Nanobody against a bacterial cupin: what each edit does at the interface, and what the target seems to want

The target is a cupin type-2 domain-containing protein from Bacteria, and the binder is a nanobody (VHH). Cupins are known for their compact beta-barrel fold.

Target sequence: MKEAKVSRKVFCTQLKGSQRFLRLLGDSNKVKGLKAGLVTLKPKESMGEHKTENKEEALIILKGSAMAYFGKNHKLKIPENSFVFIPPETLHNIKNCGSKILQYVYVTAQVVFSKSR

Starting nanobody: QVQLVESGGGLVQAGGSLRLSCAASGFTISTVNSHWYRQAPGKEREWVAAIYRYDGSTHYADSVKGRFTISRDNAKNTVYLQMNSLKPEDTAVYYCNVNRIDGDYDFEEYWGQGTQVTVSS

Predicted structure:
Amino acid sequence: MKEAKVSRKVFCTQLKGSQRFLRLLGDSNKVKGLKAGLVTLKPKESMGEHKTENKEEALIILKGSAMAYFGKNHKLKIPENSFVFIPPETLHNIKNCGSKILQYVYVTAQVVFSKSR
Amino acid sequence: QVQLVESGGGLVQAGGSLRLSCAASGFTISTVNSHWYRQAPGKEREWVAAIYRYDGSTHYADSVKGRFTISRDNAKNTVYLQMNSLKPEDTAVYYCNVNRIDGDYDFEEYWGQGTQVTVSS
């Protein structure tokens, strides 16, 4: 049981495809601290409003550009090849307001120092 | 079982108004982001309006801003689209869409079957 909770193997996966969501790293990989995936949004699509909860989130924009909304009055245009950090308990919504495909990687990690995992 | 049922469509003269309803069952409408989309014959489906889960914020496509209002009634488990000053260009099948995503990126999405709106000149 203890050995099965943490992965000890390096692996590599090419970021291919046009699926709306592709989980790259999560519980099924026996990874304790990180979750990650690839998001592909067609023009005008959005992820929908959600919160980071007890996690930190990073986004890496691979193709296209995003409009990120942080509640009603805060939006940020994020061009291709950008890195974005989103702290815990942050309401956000990522939308493709452009005319091209938006593709990005998300990575989340649970906050360790002040909360149980 | 999750269902979304649109109603309120019909034939209306240009300049008129209609109110569309999207009644939800199998889940609570306040736990999802809600959208209206529309599709005109021979065209791609396009986004029209959204009302978001947490802050209830509303967003609109430029072509409908100032004319359409999305709203949510949690007691009736229903999302509405009030459409005023209708134009022939608004003629389409209107679809209700909802989604939910959490901090782990677990994603759920559902669509209604649509209701026809026809605006005559």

In the starting model, all three CDRs touch the target. From CDR1, Asn33 packs on target Gly48 and Glu49 and hydrogen-bonds to the backbone of Glu49. In CDR2, Tyr52 packs on Glu49 and Asn93, while Tyr54 lies against Glu49, His50, Lys51 and Leu91. The backbones of Tyr54 and Asp55 both hydrogen-bond to Glu49, although Asp55 also puts a negative charge near that acidic residue. CDR3 covers the most ground: Ile101 packs on Met47 and His50, Asp104 pairs with Lys35 and Lys55, Tyr105 packs among Phe21, Met47, Glu57, Tyr106 and Thr108, Asp106 pairs with Arg23, Phe107 packs on Phe21, and Glu109 pairs with Arg20.

Structures and outcomes here are all computed, not measured: each call on binding comes from how a structure prediction model rated the interface. Each variant is built on the best design so far, which at first is the starting nanobody.

The first variant is Gly103Leu/Glu109Asn, two CDR3 edits. Taken together, they are predicted to make the nanobody bind the target far less tightly than the best design so far, so neither is kept. Gly103 only grazes the stretch from Lys51 to Glu53, plus Lys55 and Thr108, while Glu109 holds a salt bridge with Arg20. The model finds no dependable placement for the variant. Asparagine has no charge to offer Arg20, which may contribute, but the pair can't be untangled.

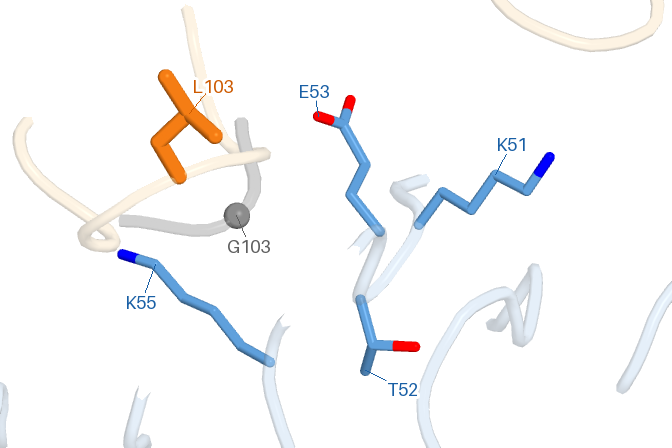
Close-up of Gly103Leu, with the old side chain in gray, the new one in orange and target residues Lys51, Thr52, Glu53 and Lys55 in blue. Here and below, any dashes link polar atoms that lie close in one sampled model; the text goes by what most predictions agree on, which may be fewer bonds.

Next is Ile101Asp/Asp106Val, also in CDR3. Versus the best design so far, it is predicted to bind much worse, and it is dropped. Ile101 packs on Met47 and His50, and Asp106 pairs with Arg23; the variant has no trustworthy pose in which to look for either contact. One edit puts a charge where a greasy side chain met Met47, and the other removes a charge facing Arg23. Either could plausibly hurt.

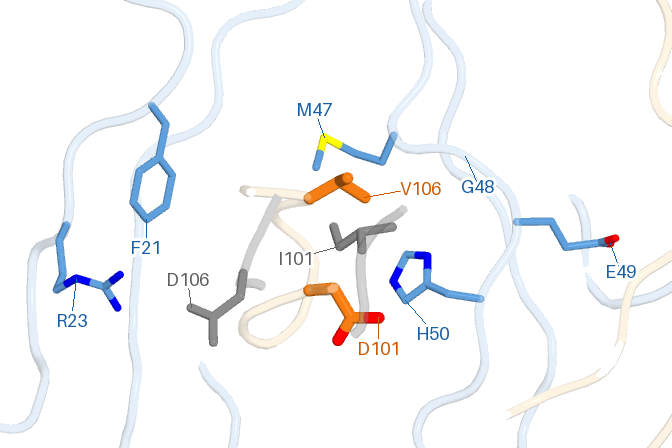
Close-up of Ile101Asp/Asp106Val with target residues Phe21, Arg23, Met47, Gly48, Glu49 and His50.

Asn33Tyr/Asp106Asn pairs a CDR1 edit with a CDR3 edit. Under it, the predicted affinity of this binder moves sharply downward, and the best design so far stands. Asn33 gives up a small polar side chain that packs on Gly48 and Glu49 and hydrogen-bonds to the Glu49 backbone. Asp106 becomes neutral opposite Arg23. The binding pose is again unreliable, and the loss can't be assigned to one edit.

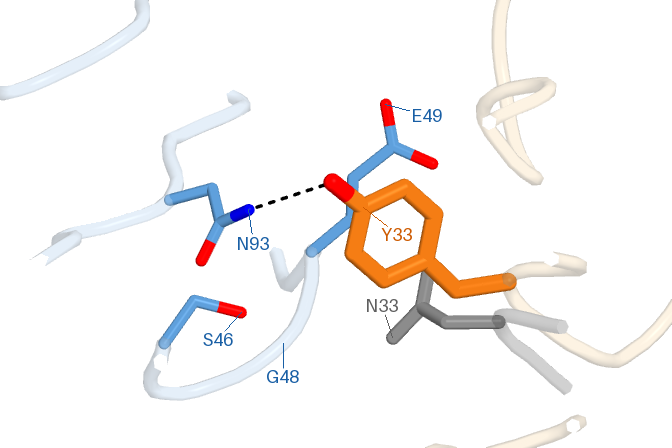
Close-up of Asn33Tyr with target residues Ser46, Gly48, Glu49 and Asn93.

Tyr54Lys is a single edit in CDR2. For the binder carrying it, association with the target is predicted to be strongly disfavored relative to the best design so far, so Tyr54 stays. That tyrosine packs on Glu49, His50, Lys51 and Leu91, and its backbone hydrogen-bonds to Glu49. With lysine, the model no longer commits to a pose. The likely reason is the loss of the aromatic ring, which a flexible charged chain doesn't replace.

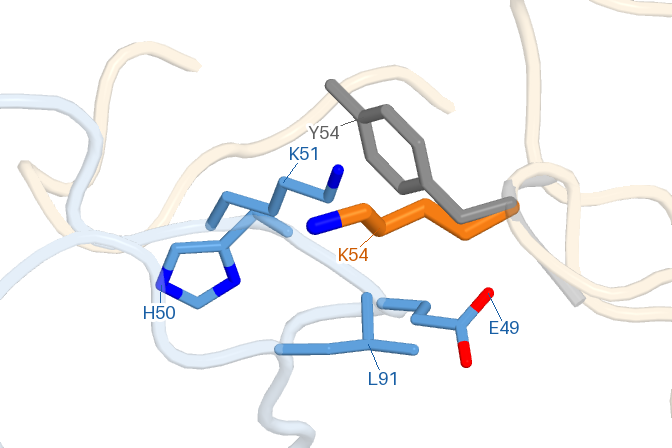
Close-up of Tyr54Lys, laid onto the earlier design's pose, with target residues Glu49, His50, Lys51 and Leu91.

Glu109Arg reverses a charge in CDR3. Taken alone, this variant is predicted to bind the target far less tightly than the best design so far, and it isn't kept. Glu109 forms a salt bridge with Arg20, whereas arginine would bring a second positive charge to the same place. Repulsion is the probable problem, though there is no confident model of the variant to show it.

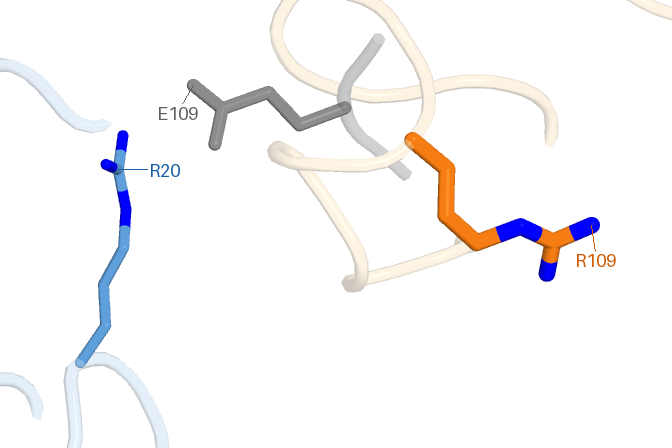
Close-up of Glu109Arg, laid onto the earlier design's pose, with target residue Arg20.

Tyr52Phe removes a single hydroxyl in CDR2. Versus the best design so far, it is predicted to bind about equally well, so it isn't carried forward. Phe52 still packs on Glu49 and Asn93, and Tyr105 picks up a hydrogen bond to His50. The ring seems to do most of the work here, with the hydroxyl adding little in this context.

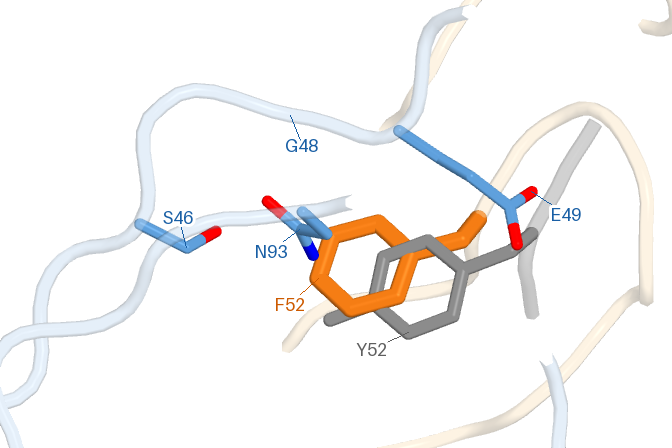
Close-up of Tyr52Phe with target residues Ser46, Gly48, Glu49 and Asn93.

Phe107Gln swaps an aromatic CDR3 side chain for a polar one. Under it, the predicted affinity of this binder hardly moves, and Phe107 stays. Gln107 still packs on Phe21. Around it, Ile101 gains packing on Gly48, while Asn33 loses its packing there, Asp55 loses its backbone hydrogen bond to Glu49, and Glu109 loses its salt bridge with Arg20. The contact changes alone would suggest a cost, and they don't explain why none is predicted.

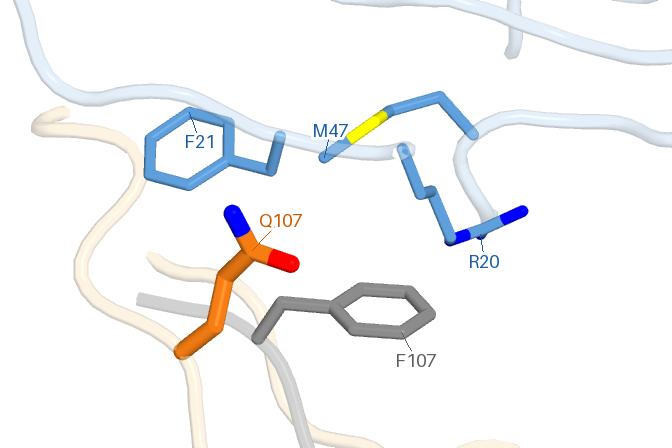
Close-up of Phe107Gln with target residues Arg20, Phe21 and Met47.

Tyr54Asn/Asp106Ile returns to two positions already seen. For the binder carrying both, association with the target is predicted to be disfavored relative to the best design so far, and neither edit is kept. Asn54 lacks the ring that covers His50 and Leu91, and Ile106 can't pair with Arg23. The model is unsure of the pose, and the two effects remain mixed.

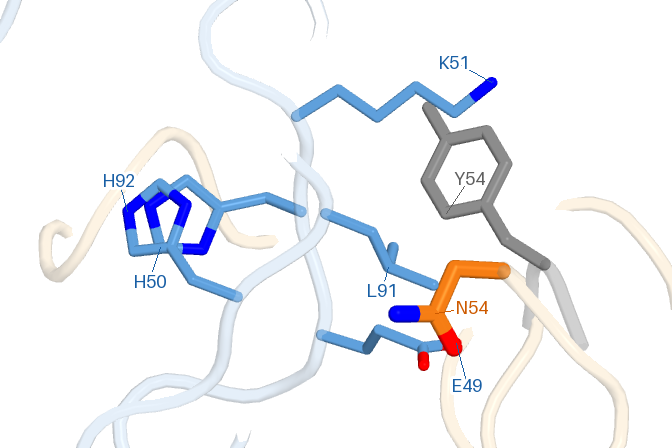
Close-up of Tyr54Asn, laid onto the earlier design's pose, with target residues Glu49, His50, Lys51, Leu91 and His92.

Asp106Val tests that CDR3 position by itself. Taken alone, this variant is predicted to bind the target far less tightly than the best design so far, so the aspartate remains. Asp106 pairs with Arg23, and valine has no charge to do so. The model can't place this variant confidently either. The lost charge is the simplest inference, and it also makes Asp106 a credible contributor to the earlier paired losses.

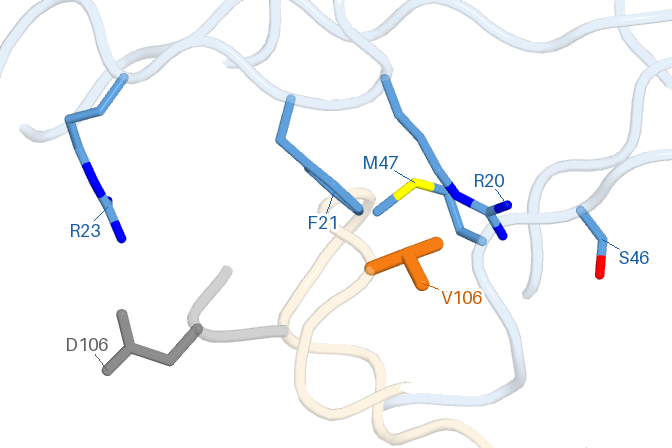
Close-up of Asp106Val, laid onto the earlier design's pose, with target residues Arg20, Phe21, Arg23, Ser46 and Met47.

His59Ser is an edit at the edge of CDR2. Versus the best design so far, it is predicted to bind better, and it is carried forward. His59 has no steady contact with the target, and Ser59 does no more than graze Lys95. Elsewhere, Tyr52 gains packing on Gly48. These contacts are too slight to explain the gain with any confidence.

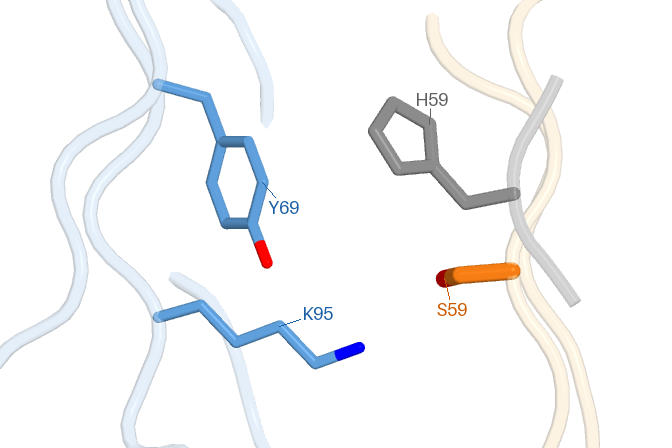
Close-up of His59Ser with target residues Tyr69 and Lys95.

Asp55Leu, added to His59Ser, replaces a CDR2 acid with a greasy side chain. Under it, the predicted affinity of this binder moves upward, and the edit is kept. Asp55 packs on Lys72 but sits close to the like-charged Glu49. Leu55 keeps the backbone hydrogen bond to Glu49 and packs on Glu49, Gly71, Lys72 and Leu91. Tyr52 loses its packing on Gly48, and Tyr105 loses its packing on His50. Removing the charge clash while gaining nonpolar contact probably outweighs those losses.

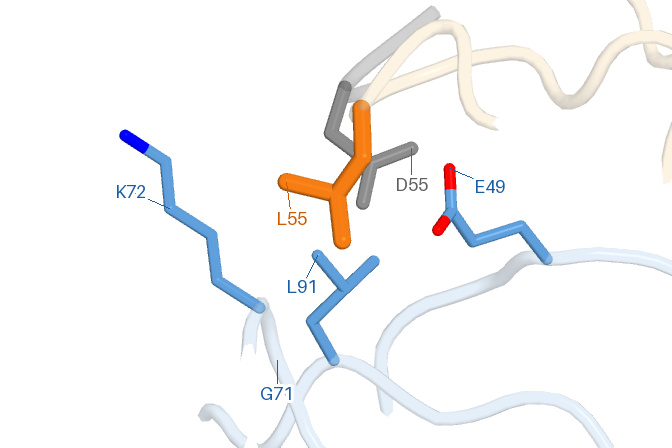
Close-up of Asp55Leu with target residues Glu49, Gly71, Lys72 and Leu91.

Tyr54Leu asks whether any greasy side chain will do at 54. For the binder carrying it, association with the target is predicted to be strongly disfavored relative to the best design so far, so Tyr54 stays again. Leu54 keeps the backbone hydrogen bond to Glu49 and the packing on Leu91, but loses the packing on Glu49, His50 and Lys51. Gly103 also loses its backbone hydrogen bond to Glu53. Leucine is nonpolar but smaller and not aromatic, which likely leaves this patch poorly covered.

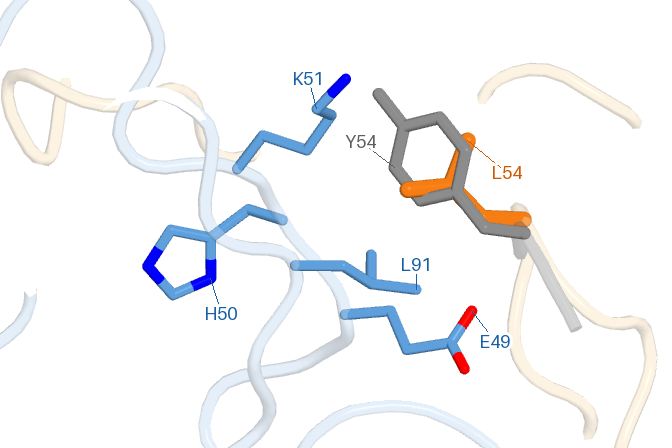
Close-up of Tyr54Leu with target residues Glu49, His50, Lys51 and Leu91.

Gly103Val puts a branched nonpolar side chain in CDR3. Taken alone, this variant is predicted to bind the target less tightly than the best design so far, and it is set aside. Val103 gains packing on Thr52, Glu53 and Lys55, but the backbone hydrogen bond to Glu53 goes, as does Asn33's packing on Glu49. A greasy side chain beside charged Glu53 and Lys55 is probably a poor match, so more contact doesn't mean better contact.

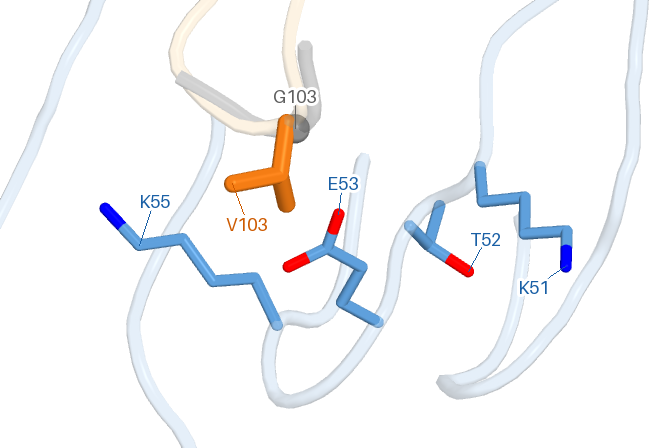
Close-up of Gly103Val with target residues Lys51, Thr52, Glu53 and Lys55.

Tyr54Glu/Leu55Gly changes two CDR2 neighbors. Versus the best design so far, it is predicted to bind worse, and both edits are dropped. Glu54 keeps only the packing on Leu91, while Gly55 just grazes Lys72, and both backbone hydrogen bonds to Glu49 disappear. The likely cost is lost side-chain coverage, perhaps with an added negative charge near Glu49, but the shares can't be separated.

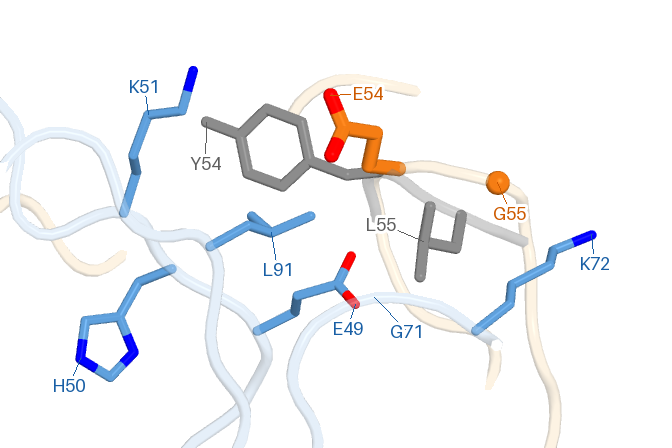
Close-up of Tyr54Glu/Leu55Gly with target residues Glu49, His50, Lys51, Gly71, Lys72 and Leu91.

His35Lys/Gly103Arg adds a positive charge in CDR1 and another in CDR3. Under it, the predicted affinity of this binder moves upward, and both edits are carried forward. His35 only grazes Ser46, whereas the binder's Lys35 hydrogen-bonds to Ser46 and to its backbone. Arg103 forms a salt bridge with Glu53, and its backbone hydrogen-bonds to Lys55. In exchange, Asp104 loses its packing on the target's Lys35 and its salt bridge with Lys55. The opposite charges of Arg103 and Glu53 offer a sensible partial reason, but neither edit can claim the gain.

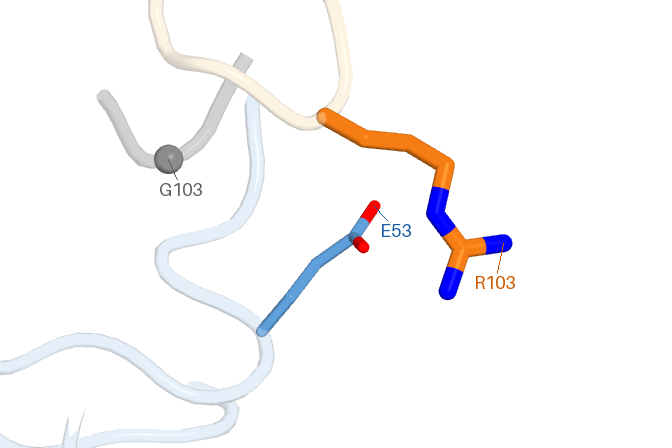
Close-up of Gly103Arg, with the old binder laid onto the new pose, and target residue Glu53.

Ile101Lys/Asp106Gly changes two CDR3 contacts. For the binder carrying both, association with the target is predicted to be strongly disfavored relative to the best design so far, and neither edit is kept. Ile101 packs on Met47 and His50, and Asp106 pairs with Arg23. No reliable pose emerges for the variant. Glycine leaves Arg23 without a charged partner, a likely contributor, while the part played by Lys101 is unresolved.

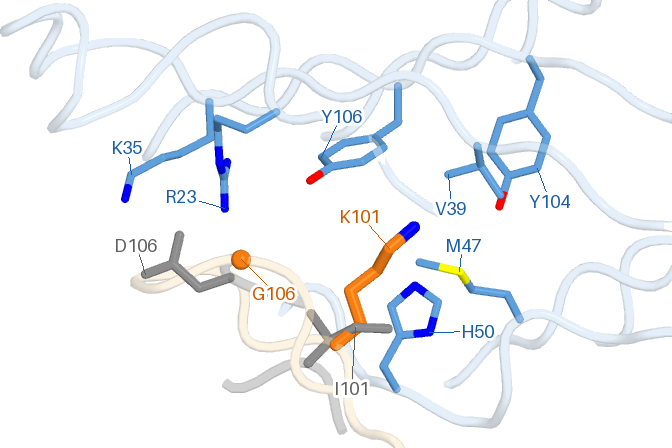
Close-up of Ile101Lys/Asp106Gly, laid onto the earlier design's pose, with target residues Arg23, Lys35, Val39, Met47, His50, Tyr104 and Tyr106.

The overall best design therefore carries His35Lys, Asp55Leu, His59Ser and Gly103Arg, and is predicted to bind far better than the starting nanobody.

Final nanobody: QVQLVESGGGLVQAGGSLRLSCAASGFTISTVNSKWYRQAPGKEREWVAAIYRYLGSTSYADSVKGRFTISRDNAKNTVYLQMNSLKPEDTAVYYCNVNRIDRDYDFEEYWGQGTQVTVSS

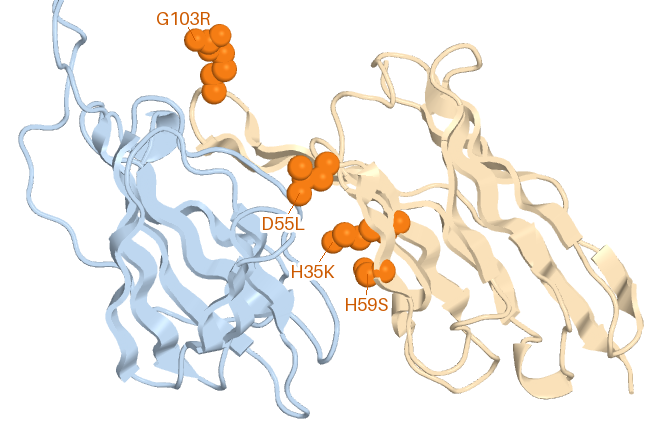
The whole final complex, with the target in pale blue, the binder in pale orange and the side chains that differ from the start as orange spheres.

So what does this target want from a binder? The predictions favor a tyrosine at binder position 54, over Glu49, His50, Lys51 and Leu91. Lysine and leucine each fail there alone, and asparagine and glutamate fail in pairs. Next to it, position 55 favors leucine over aspartate, which fits a site that includes Leu91 and the acidic Glu49.

Position 106 favors an acid facing Arg23. Valine alone is strongly disfavored, and every pair that removes the aspartate also does worse. At 109, avoid a positive charge facing Arg20. The glutamate suits that spot, but its salt bridge may not be essential, since the Phe107Gln model loses it at little predicted cost.

Position 103 lies near Glu53. Valine is disfavored there, leucine fails in a pair, and arginine does well alongside Lys35, so a positive charge looks promising but isn't proven alone. Asn33 and Ile101 make sensible contacts and are worth keeping, though they were only changed together with Asp106. Positions 52 and 107 look more tolerant: phenylalanine and glutamine, respectively, are predicted to cost little. Serine at 59 is favored for reasons the contacts don't reveal.

In short, the predictions favor an aromatic ring over the Glu49 to Lys51 stretch, a greasy neighbor beside it, and acids facing the target's arginines. They argue against like charges meeting, and against assuming that extra packing always helps.